Mutations in a minibinder against ribosomal protein bS16

The starting design is a helical minibinder of 68 residues, and it has no reliably defined position on its target, the small ribosomal subunit protein bS16 from Planctomycetota. All structures here are modelled, and every binding outcome is a prediction drawn from them rather than a measurement.

Target sequence: MAVMIRMVRMGRRNRAFFRVRASDRRAAAGGRFLEELGYVDPIEKDPAKAVSLKKDRIEYWLSRGAQPSATVRSLLKKQGIGTSAKA

Starting binder sequence: DELERFVEALETEEEMDELIGLVTFFGRQAGDKKRFNKLMDRIMKKVKAAGSKDLENFVEEFMSQFNQ

Folding the sequences together gives this model.
Amino acid sequence: MAVMIRMVRMGRRNRAFFRVRASDRRAAAGGRFLEELGYVDPIEKDPAKAVSLKKDRIEYWLSRGAQPSATVRSLLKKQGIGTSAKA
Amino acid sequence: DELERFVEALETEEEMDELIGLVTFFGRQAGDKKRFNKLMDRIMKKVKAAGSKDLENFVEEFMSQFNQ
């Protein structure tokens, strides 16, 4: 099973919100997912509240070979969550 | 740089959705309105070429909210 980590837009036209999820590569981005890994609120002004990522769960999925999308990879790098981290 | 490369490589609506969110998020954190607006203008061109009115409205909403 090929697992990806993707950002998925939650559909509100005046309040966009993104969830970060581990899902099967073959599933639609907004379809079934394996685990909710956090969120990104692009409208929130306070950076401490604008992103929430479950670092330990993300690192778990990465250790299992999950492939983050290009956008998620960039997000993780900026947040200091890397594929080389070890418990 | 990295974000600009992602904008140039956009092909699918899923990629456009993700990048709009990422650019808005980093633009707010950096406080760089010029870079944010430049990137969103580039994204809007791609969105219009793809013919997605949903994404056009999405970009317009973020640009309006950010520039207030």
């Amino acid at each position: 099973m090929a697992v990806m980590i993707r950002m998925v837009r939650m559909g509100r036209r005046n309040r966009a919100f993104f969830r970060v999820r581990a899902s099967d590569r073959r599933a639609a981005a907004g379809g079934r997912f394996l685990e909710e890994l956090g969120y990104v609120d692009p409208i929130e002004k306070d950076p401490a509240k604008a992103v929430s990522l479950k670092k330990d769960r993300i690192e778990y999925w990465l250790s299992r070979g999950a492939q983050p999308s290009a956008t998620v990879r960039s997000l993780l790098k900026k947040q200091g969550i890397g594929t080389s981290a070890k418990a | 740089d990295e974000l600009e490369r992602f904008v140039e490589a956009l092909e699918t609506e899923e990629e456009m959705d993700e990048l709009i969110g990422l650019v808005t998020f980093f633009g707010r954190q950096a406080g760089d309105k010029k870079r944010f607006n430049k990137l969103m203008d580039r994204i809007m061109k791609k969105v219009k070429a793809a013919g997605s009115k949903d994404l056009e409205n999405f970009v317009e909403e973020f640009m309006s909210q950010f520039n207030q």

Each round mutates the parent, meaning the best design so far, and is judged against it. Mutations are always in the binder.

If the binder is given E18D and L22S, both in helix 2, it will likely bind the target worse. One shortens an acidic side chain and the other trades a hydrocarbon for a small hydroxyl group. Both new residues favor helices less, but neither design docks convincingly, so the cause stays open.

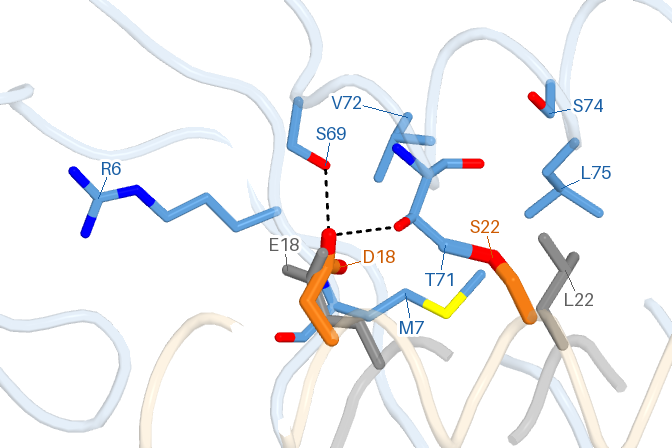
E18D and L22S near target M7, S69, T71 and L75, with old side chains gray, new ones orange and target residues blue. Each close-up shows one of several predicted models, with close polar atoms joined by dashes; the text goes by what most predictions agree on, which may be fewer bonds.

For E2S, at the start of helix 1, the predicted change in binding is a decrease. The mutation removes a negative charge, but with the binder's placement uncertain before and after, I cannot tie the loss to a contact.

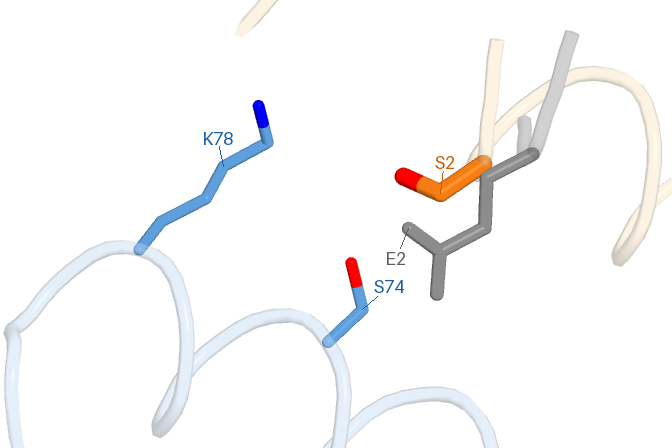
E2S with target S74 and K78.

At first pass, E18L seems to hurt predicted binding. Leucine suits a helix well, so the loss of the carboxylate may be what matters, though there is still no trustworthy pose to check that against.

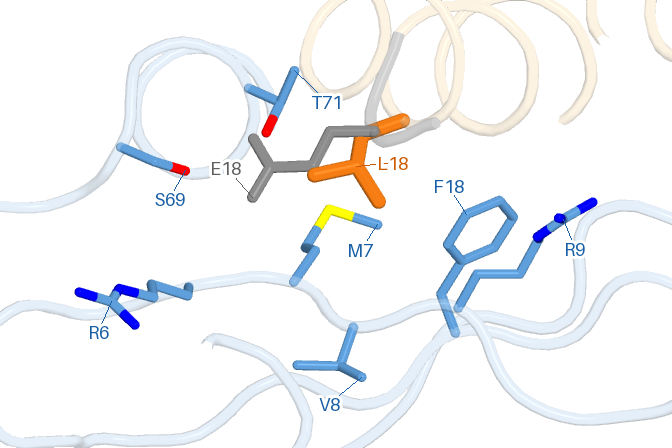
E18L with target R6, M7, F18, S69 and T71.

One would expect the G21S variant to bind more weakly than the parent. Serine adds a small polar side chain where helix 2 had none. The complex remains too poorly defined to explain the result.

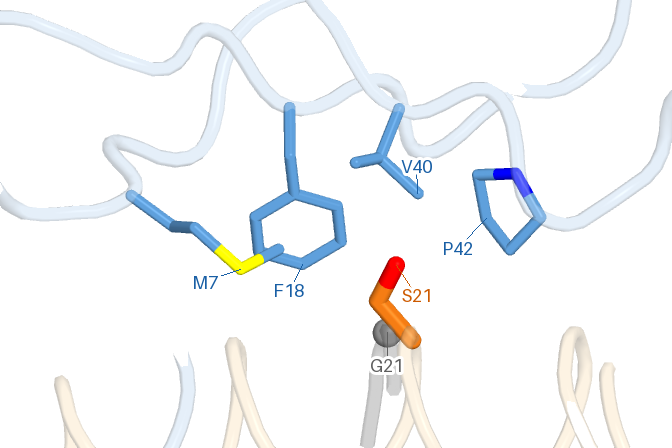
G21S with target M7, F18, V40 and P42.

Following D17A in helix 2 and D54P in helix 4, the binder is predicted to bind more weakly. Both mutations remove a carboxylate, and proline can also disturb a helix. There is no dependable interface to inspect and no way to apportion the loss, and the starting design remains the parent.

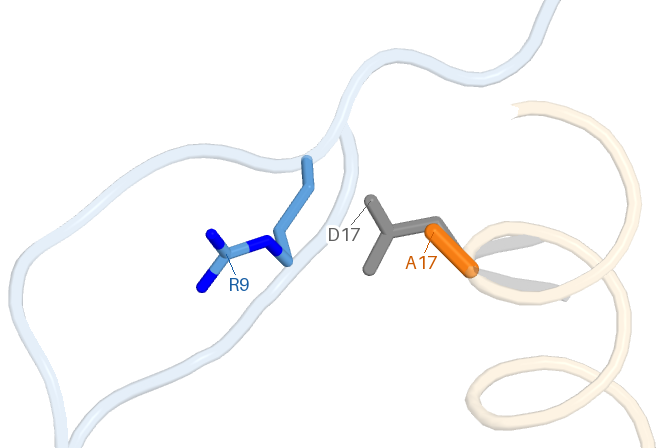
D17A with target R9.

F6M in helix 1 together with F25Y in helix 2 seems to enhance modelled affinity greatly. The binder now takes up a definite position. Its M6 rests on target A70 and T71, while its Y25 lies against target V40, A50, V51 and L75 and hydrogen bonds to Q79. Flexible methionine may fit the target helix better than a rigid ring, and tyrosine offers a hydroxyl that phenylalanine lacks. Either or both could be responsible, and both are carried forward.

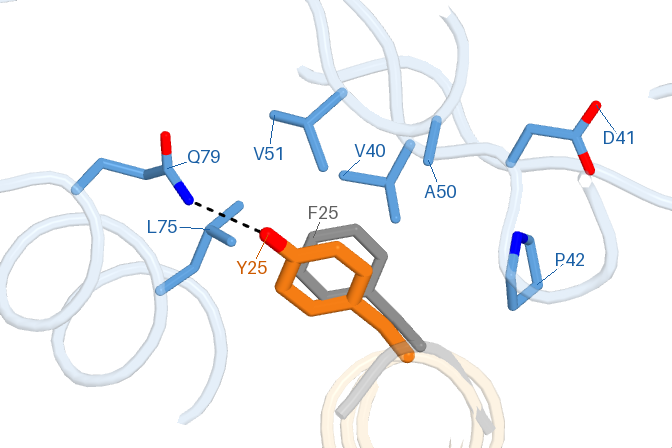
F25Y with target V40, A50, V51, L75 and Q79.

Given E18R and Q29F in helix 2, this new parent will likely bind far worse. Before the change, binder E18 hydrogen bonds to the target's M7 backbone and to S69 while lying against M7 and T71, and binder Q29 only grazes target P47 and A50. Afterwards the pose is uncertain. Arginine cannot replace glutamate as a hydrogen bond acceptor, which is a plausible cause, although the phenylalanine may contribute.

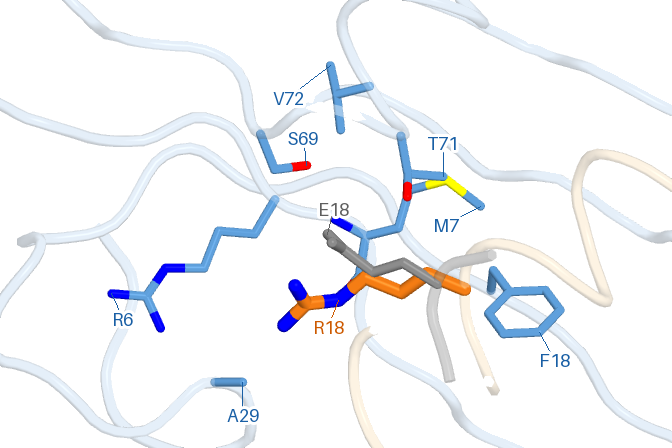
E18R with target R6, M7, S69 and T71.

For Y25I with R28A, the computed change in binding is a large decrease. In the parent, binder Y25 covers the hydrophobic patch around target V40 and V51 and reaches Q79, and binder R28 leans on target I43. The variant cannot be placed reliably. Shortening both side chains may leave this part of helix 2 with too little purchase.

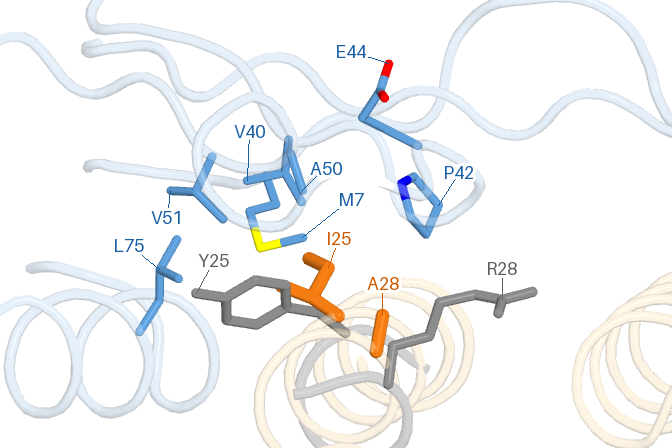
Y25I and R28A with target V40, P42, E44, V51 and L75.

On a quick look, G21A seems to hurt modelled binding. The glycine sits just within reach of target M7, F18 and P42, and the new methyl group presses on F18. An added contact need not help: I suspect that helix 2 passes so close here that even a methyl crowds it.

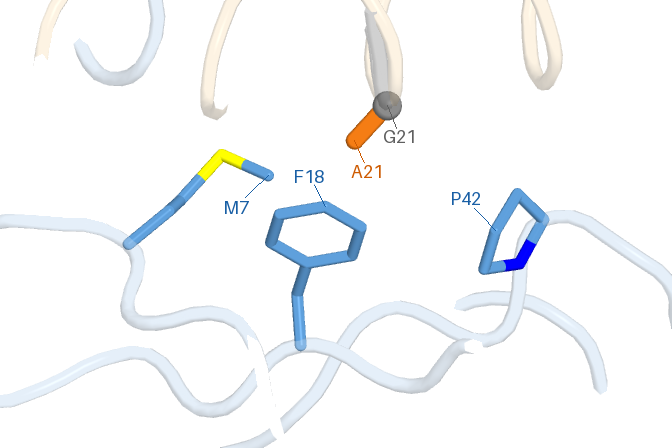
G21A with target M7, F18 and P42.

The E61N variant, altered in helix 4, would be expected to bind more weakly than the parent. The glutamate lies against target N14, whereas asparagine keeps no consistent contact. Shorter reach or the loss of charge beside a basic target loop could account for this.

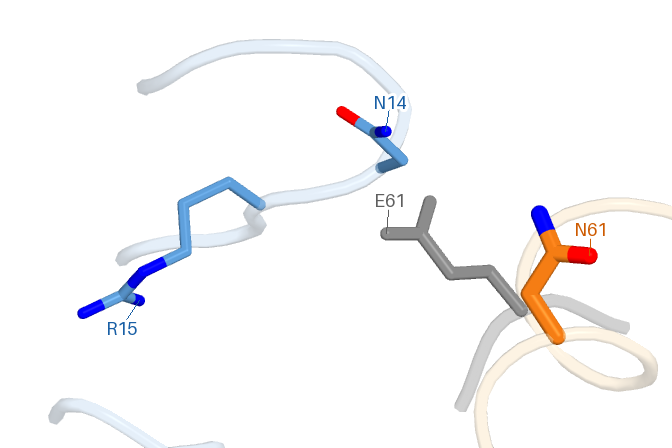
E61N with target N14 and R15.

Following E14D in helix 2, the binder is predicted to bind about as strongly as before. The glutamate forms a salt bridge with target R6 and rests on A29; aspartate loses the bridge and only brushes A29. Meanwhile binder E18 gains contact with target R6, which may compensate. The parent keeps E14.

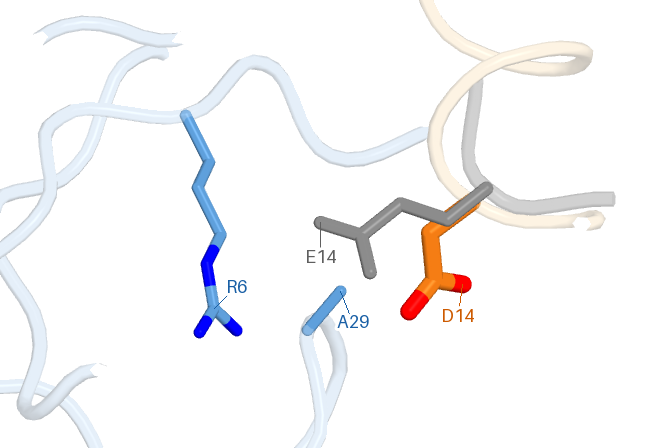
E14D with target R6 and A29.

E18W seems to diminish predicted affinity sharply, and the binder no longer has a clear seat on the target. A bulky indole cannot accept the hydrogen bonds that glutamate takes from the target's M7 backbone and S69. Since this mutation comes alone, it points to position 18 itself as sensitive.

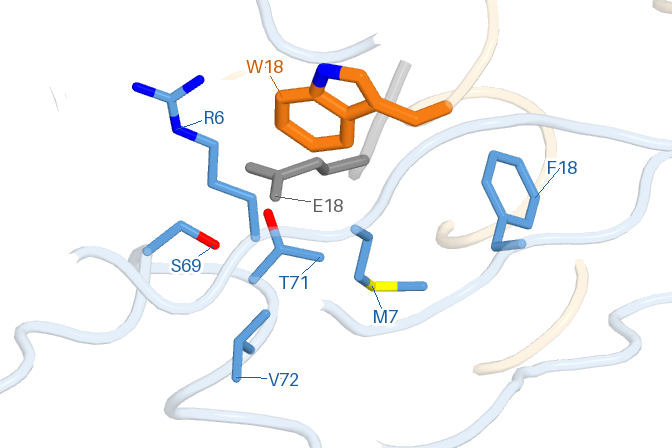
E18W with target M7, F18, S69 and T71.

If the binder receives E18T and L22N, it will likely bind far worse. In the parent, L22 lies on target T71 and L75, next to the hydrogen bonds made by binder E18; the variant has no credible pose. Threonine is probably too short for those bonds and asparagine too polar for that surface, though their shares cannot be separated.

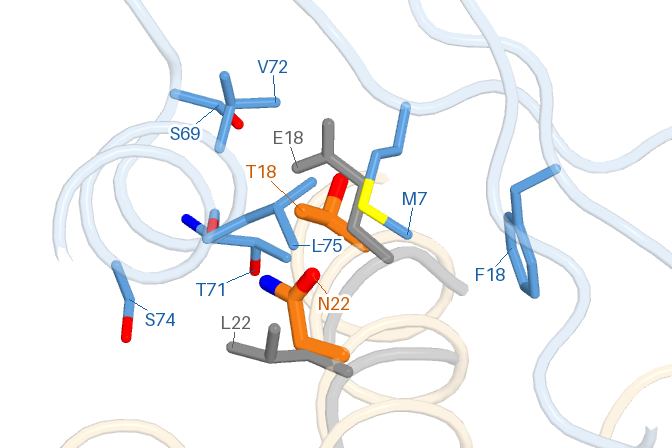
E18T and L22N, laid onto the parent's pose, with target M7, S69, T71 and L75.

For L22V, the predicted binding change is a decrease. Valine keeps the contact with target T71 and picks up M7, but it gives up L75. Hydrophobic character alone appears insufficient, and leucine's extra reach or its greater comfort in a helix may be the difference.

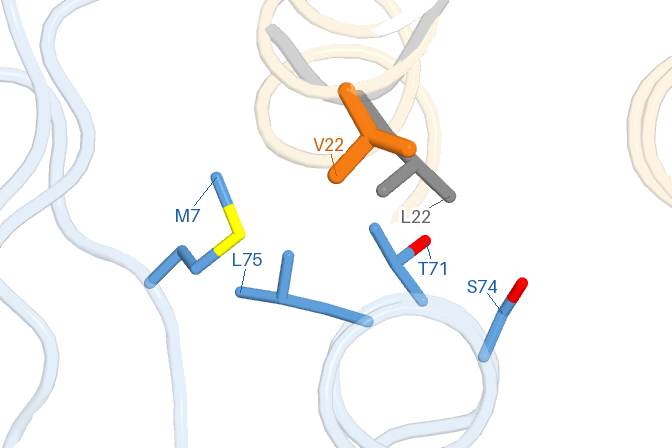
L22V with target M7, T71, S74 and L75.

A first reading of F62M, in helix 4, is that it helps predicted binding. Phenylalanine contacts target A16, F18, P42 and I43, while methionine retains only A16 and I43. The contacts alone do not explain the gain, although a slimmer, flexible side chain might let the helices settle more easily. M62 joins the parent.

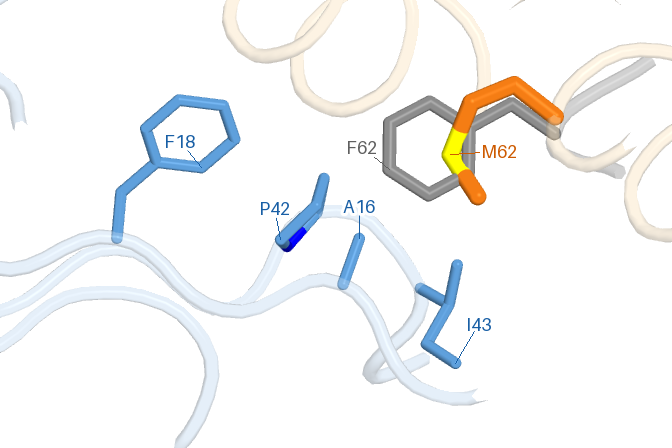
F62M with target A16, F18, P42 and I43.

One would expect Y25E to bind more weakly than this updated parent. Glutamate still touches target V40 and V51 but loses A50 and the hydrogen bond to Q79. Binder R28 gains hydrogen bonds to the target backbone at P42 and E44, apparently too little to offset replacing a ring with a charge on a hydrophobic patch.

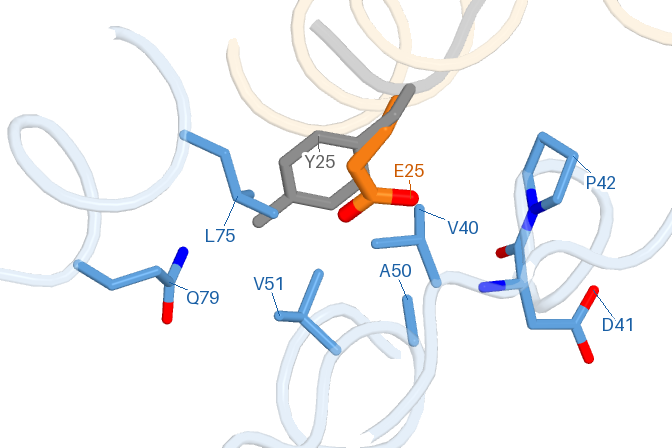
Y25E with target V40, A50, V51 and Q79.

Following R28V in helix 2, the binder is predicted to bind more strongly. Arginine hydrogen bonds to the backbone of target I43 and lies along I43 and K45, which puts its positive charge close to that of the lysine. Valine gives up the hydrogen bond but keeps the packing, and binder Q29 gains a hydrogen bond to the backbone of target E44. Relief of charge repulsion is a likely contributor, and V28 is carried forward.

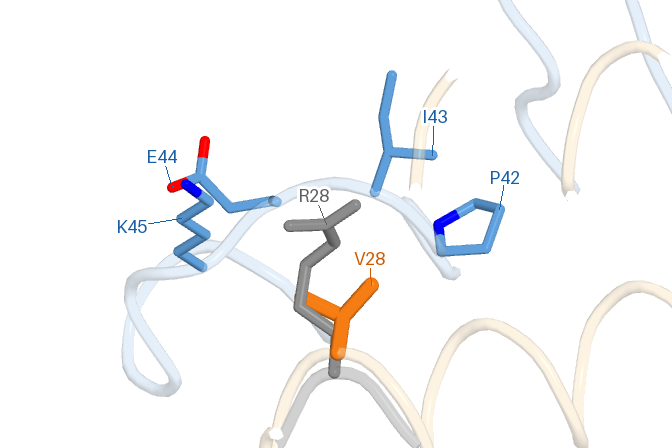
R28V with target P42, I43, E44 and K45.

G21F seems to diminish computed affinity greatly. Where glycine made only glancing contact, the ring presses on target M7, F18, V40 and P42. Binder D17 and Q65 gain contacts with target F18 and I43, respectively, but binder M6 comes off target S74, E14 off A29, and Y25 off V40. I read this as a wedge that shifts the rest of the interface.

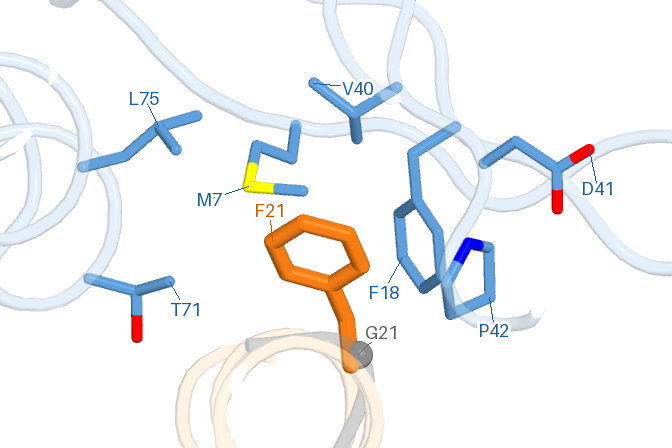
G21F with target M7, F18, V40 and P42.

If the binder is given E61D, it will likely bind much as the parent does. In this parent the glutamate only skims target N14, and aspartate lies against target R13 instead. Set beside the predicted loss with asparagine, this suggests that charge matters more than length here, although the parents differ. E61 stays.

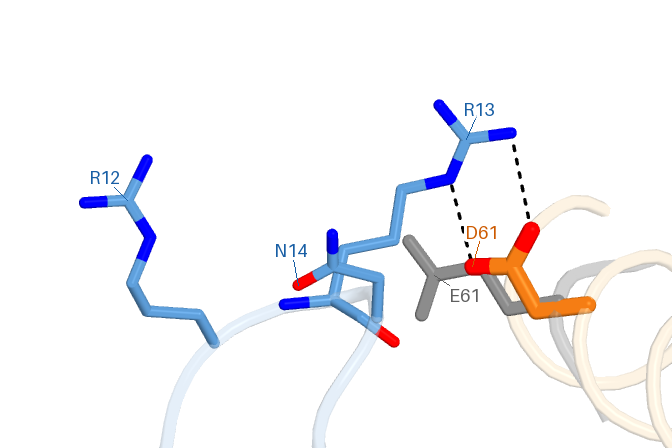
E61D with target R12, R13 and N14.

The best design of the series carries F6M, F25Y, R28V and F62M. It has a well-defined modelled interface and is predicted to bind far better than the start.

Final binder sequence: DELERMVEALETEEEMDELIGLVTYFGVQAGDKKRFNKLMDRIMKKVKAAGSKDLENFVEEMMSQFNQ

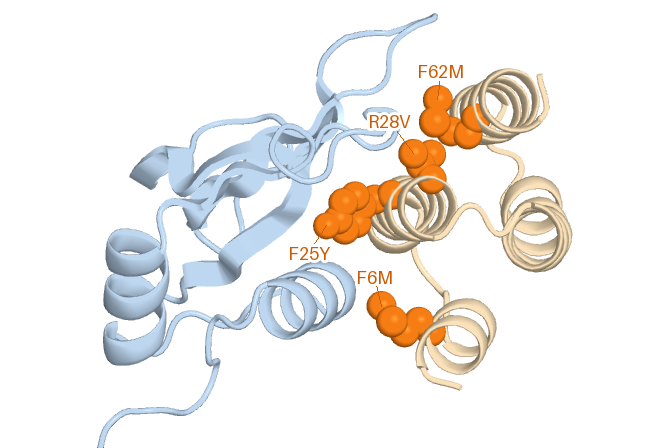
The whole final complex, with the target pale blue, the binder pale orange and the side chains that differ from the start as orange spheres.

The predictions favor a binder that lays helix 2 closely across this target. They favor glutamate at binder position 18, where it hydrogen bonds to the target's M7 backbone and S69; every variant that replaces it fares worse. Position 21 is best left as glycine, since serine, alanine and especially phenylalanine all lower predicted binding. Leucine at 22 reaches target T71 and L75, and tyrosine at 25 covers V40, P42, A50 and V51 while bonding to Q79. At 28, a small hydrophobic side chain suits target I43 and K45 better than arginine does.

On the flanks, the models prefer methionine to phenylalanine at binder position 62, against target A16 and I43. Methionine at 6 fits against target A70, T71 and S74, though its benefit is never separated from that of Y25. Binder F26 rests on target K78, and binder F58 on R9, A16 and F18, but neither is varied. Acidic residues complement the basic surface, with binder D17 and D54 forming salt bridges to target R9 and binder E14 to R6, and positions 14 and 61 tolerate aspartate. What the predictions discourage is any added bulk at 21, a shorter or polar residue at 22, loss of the ring at 25, loss of the acid at 18 or 61, and positive charge beside target K45.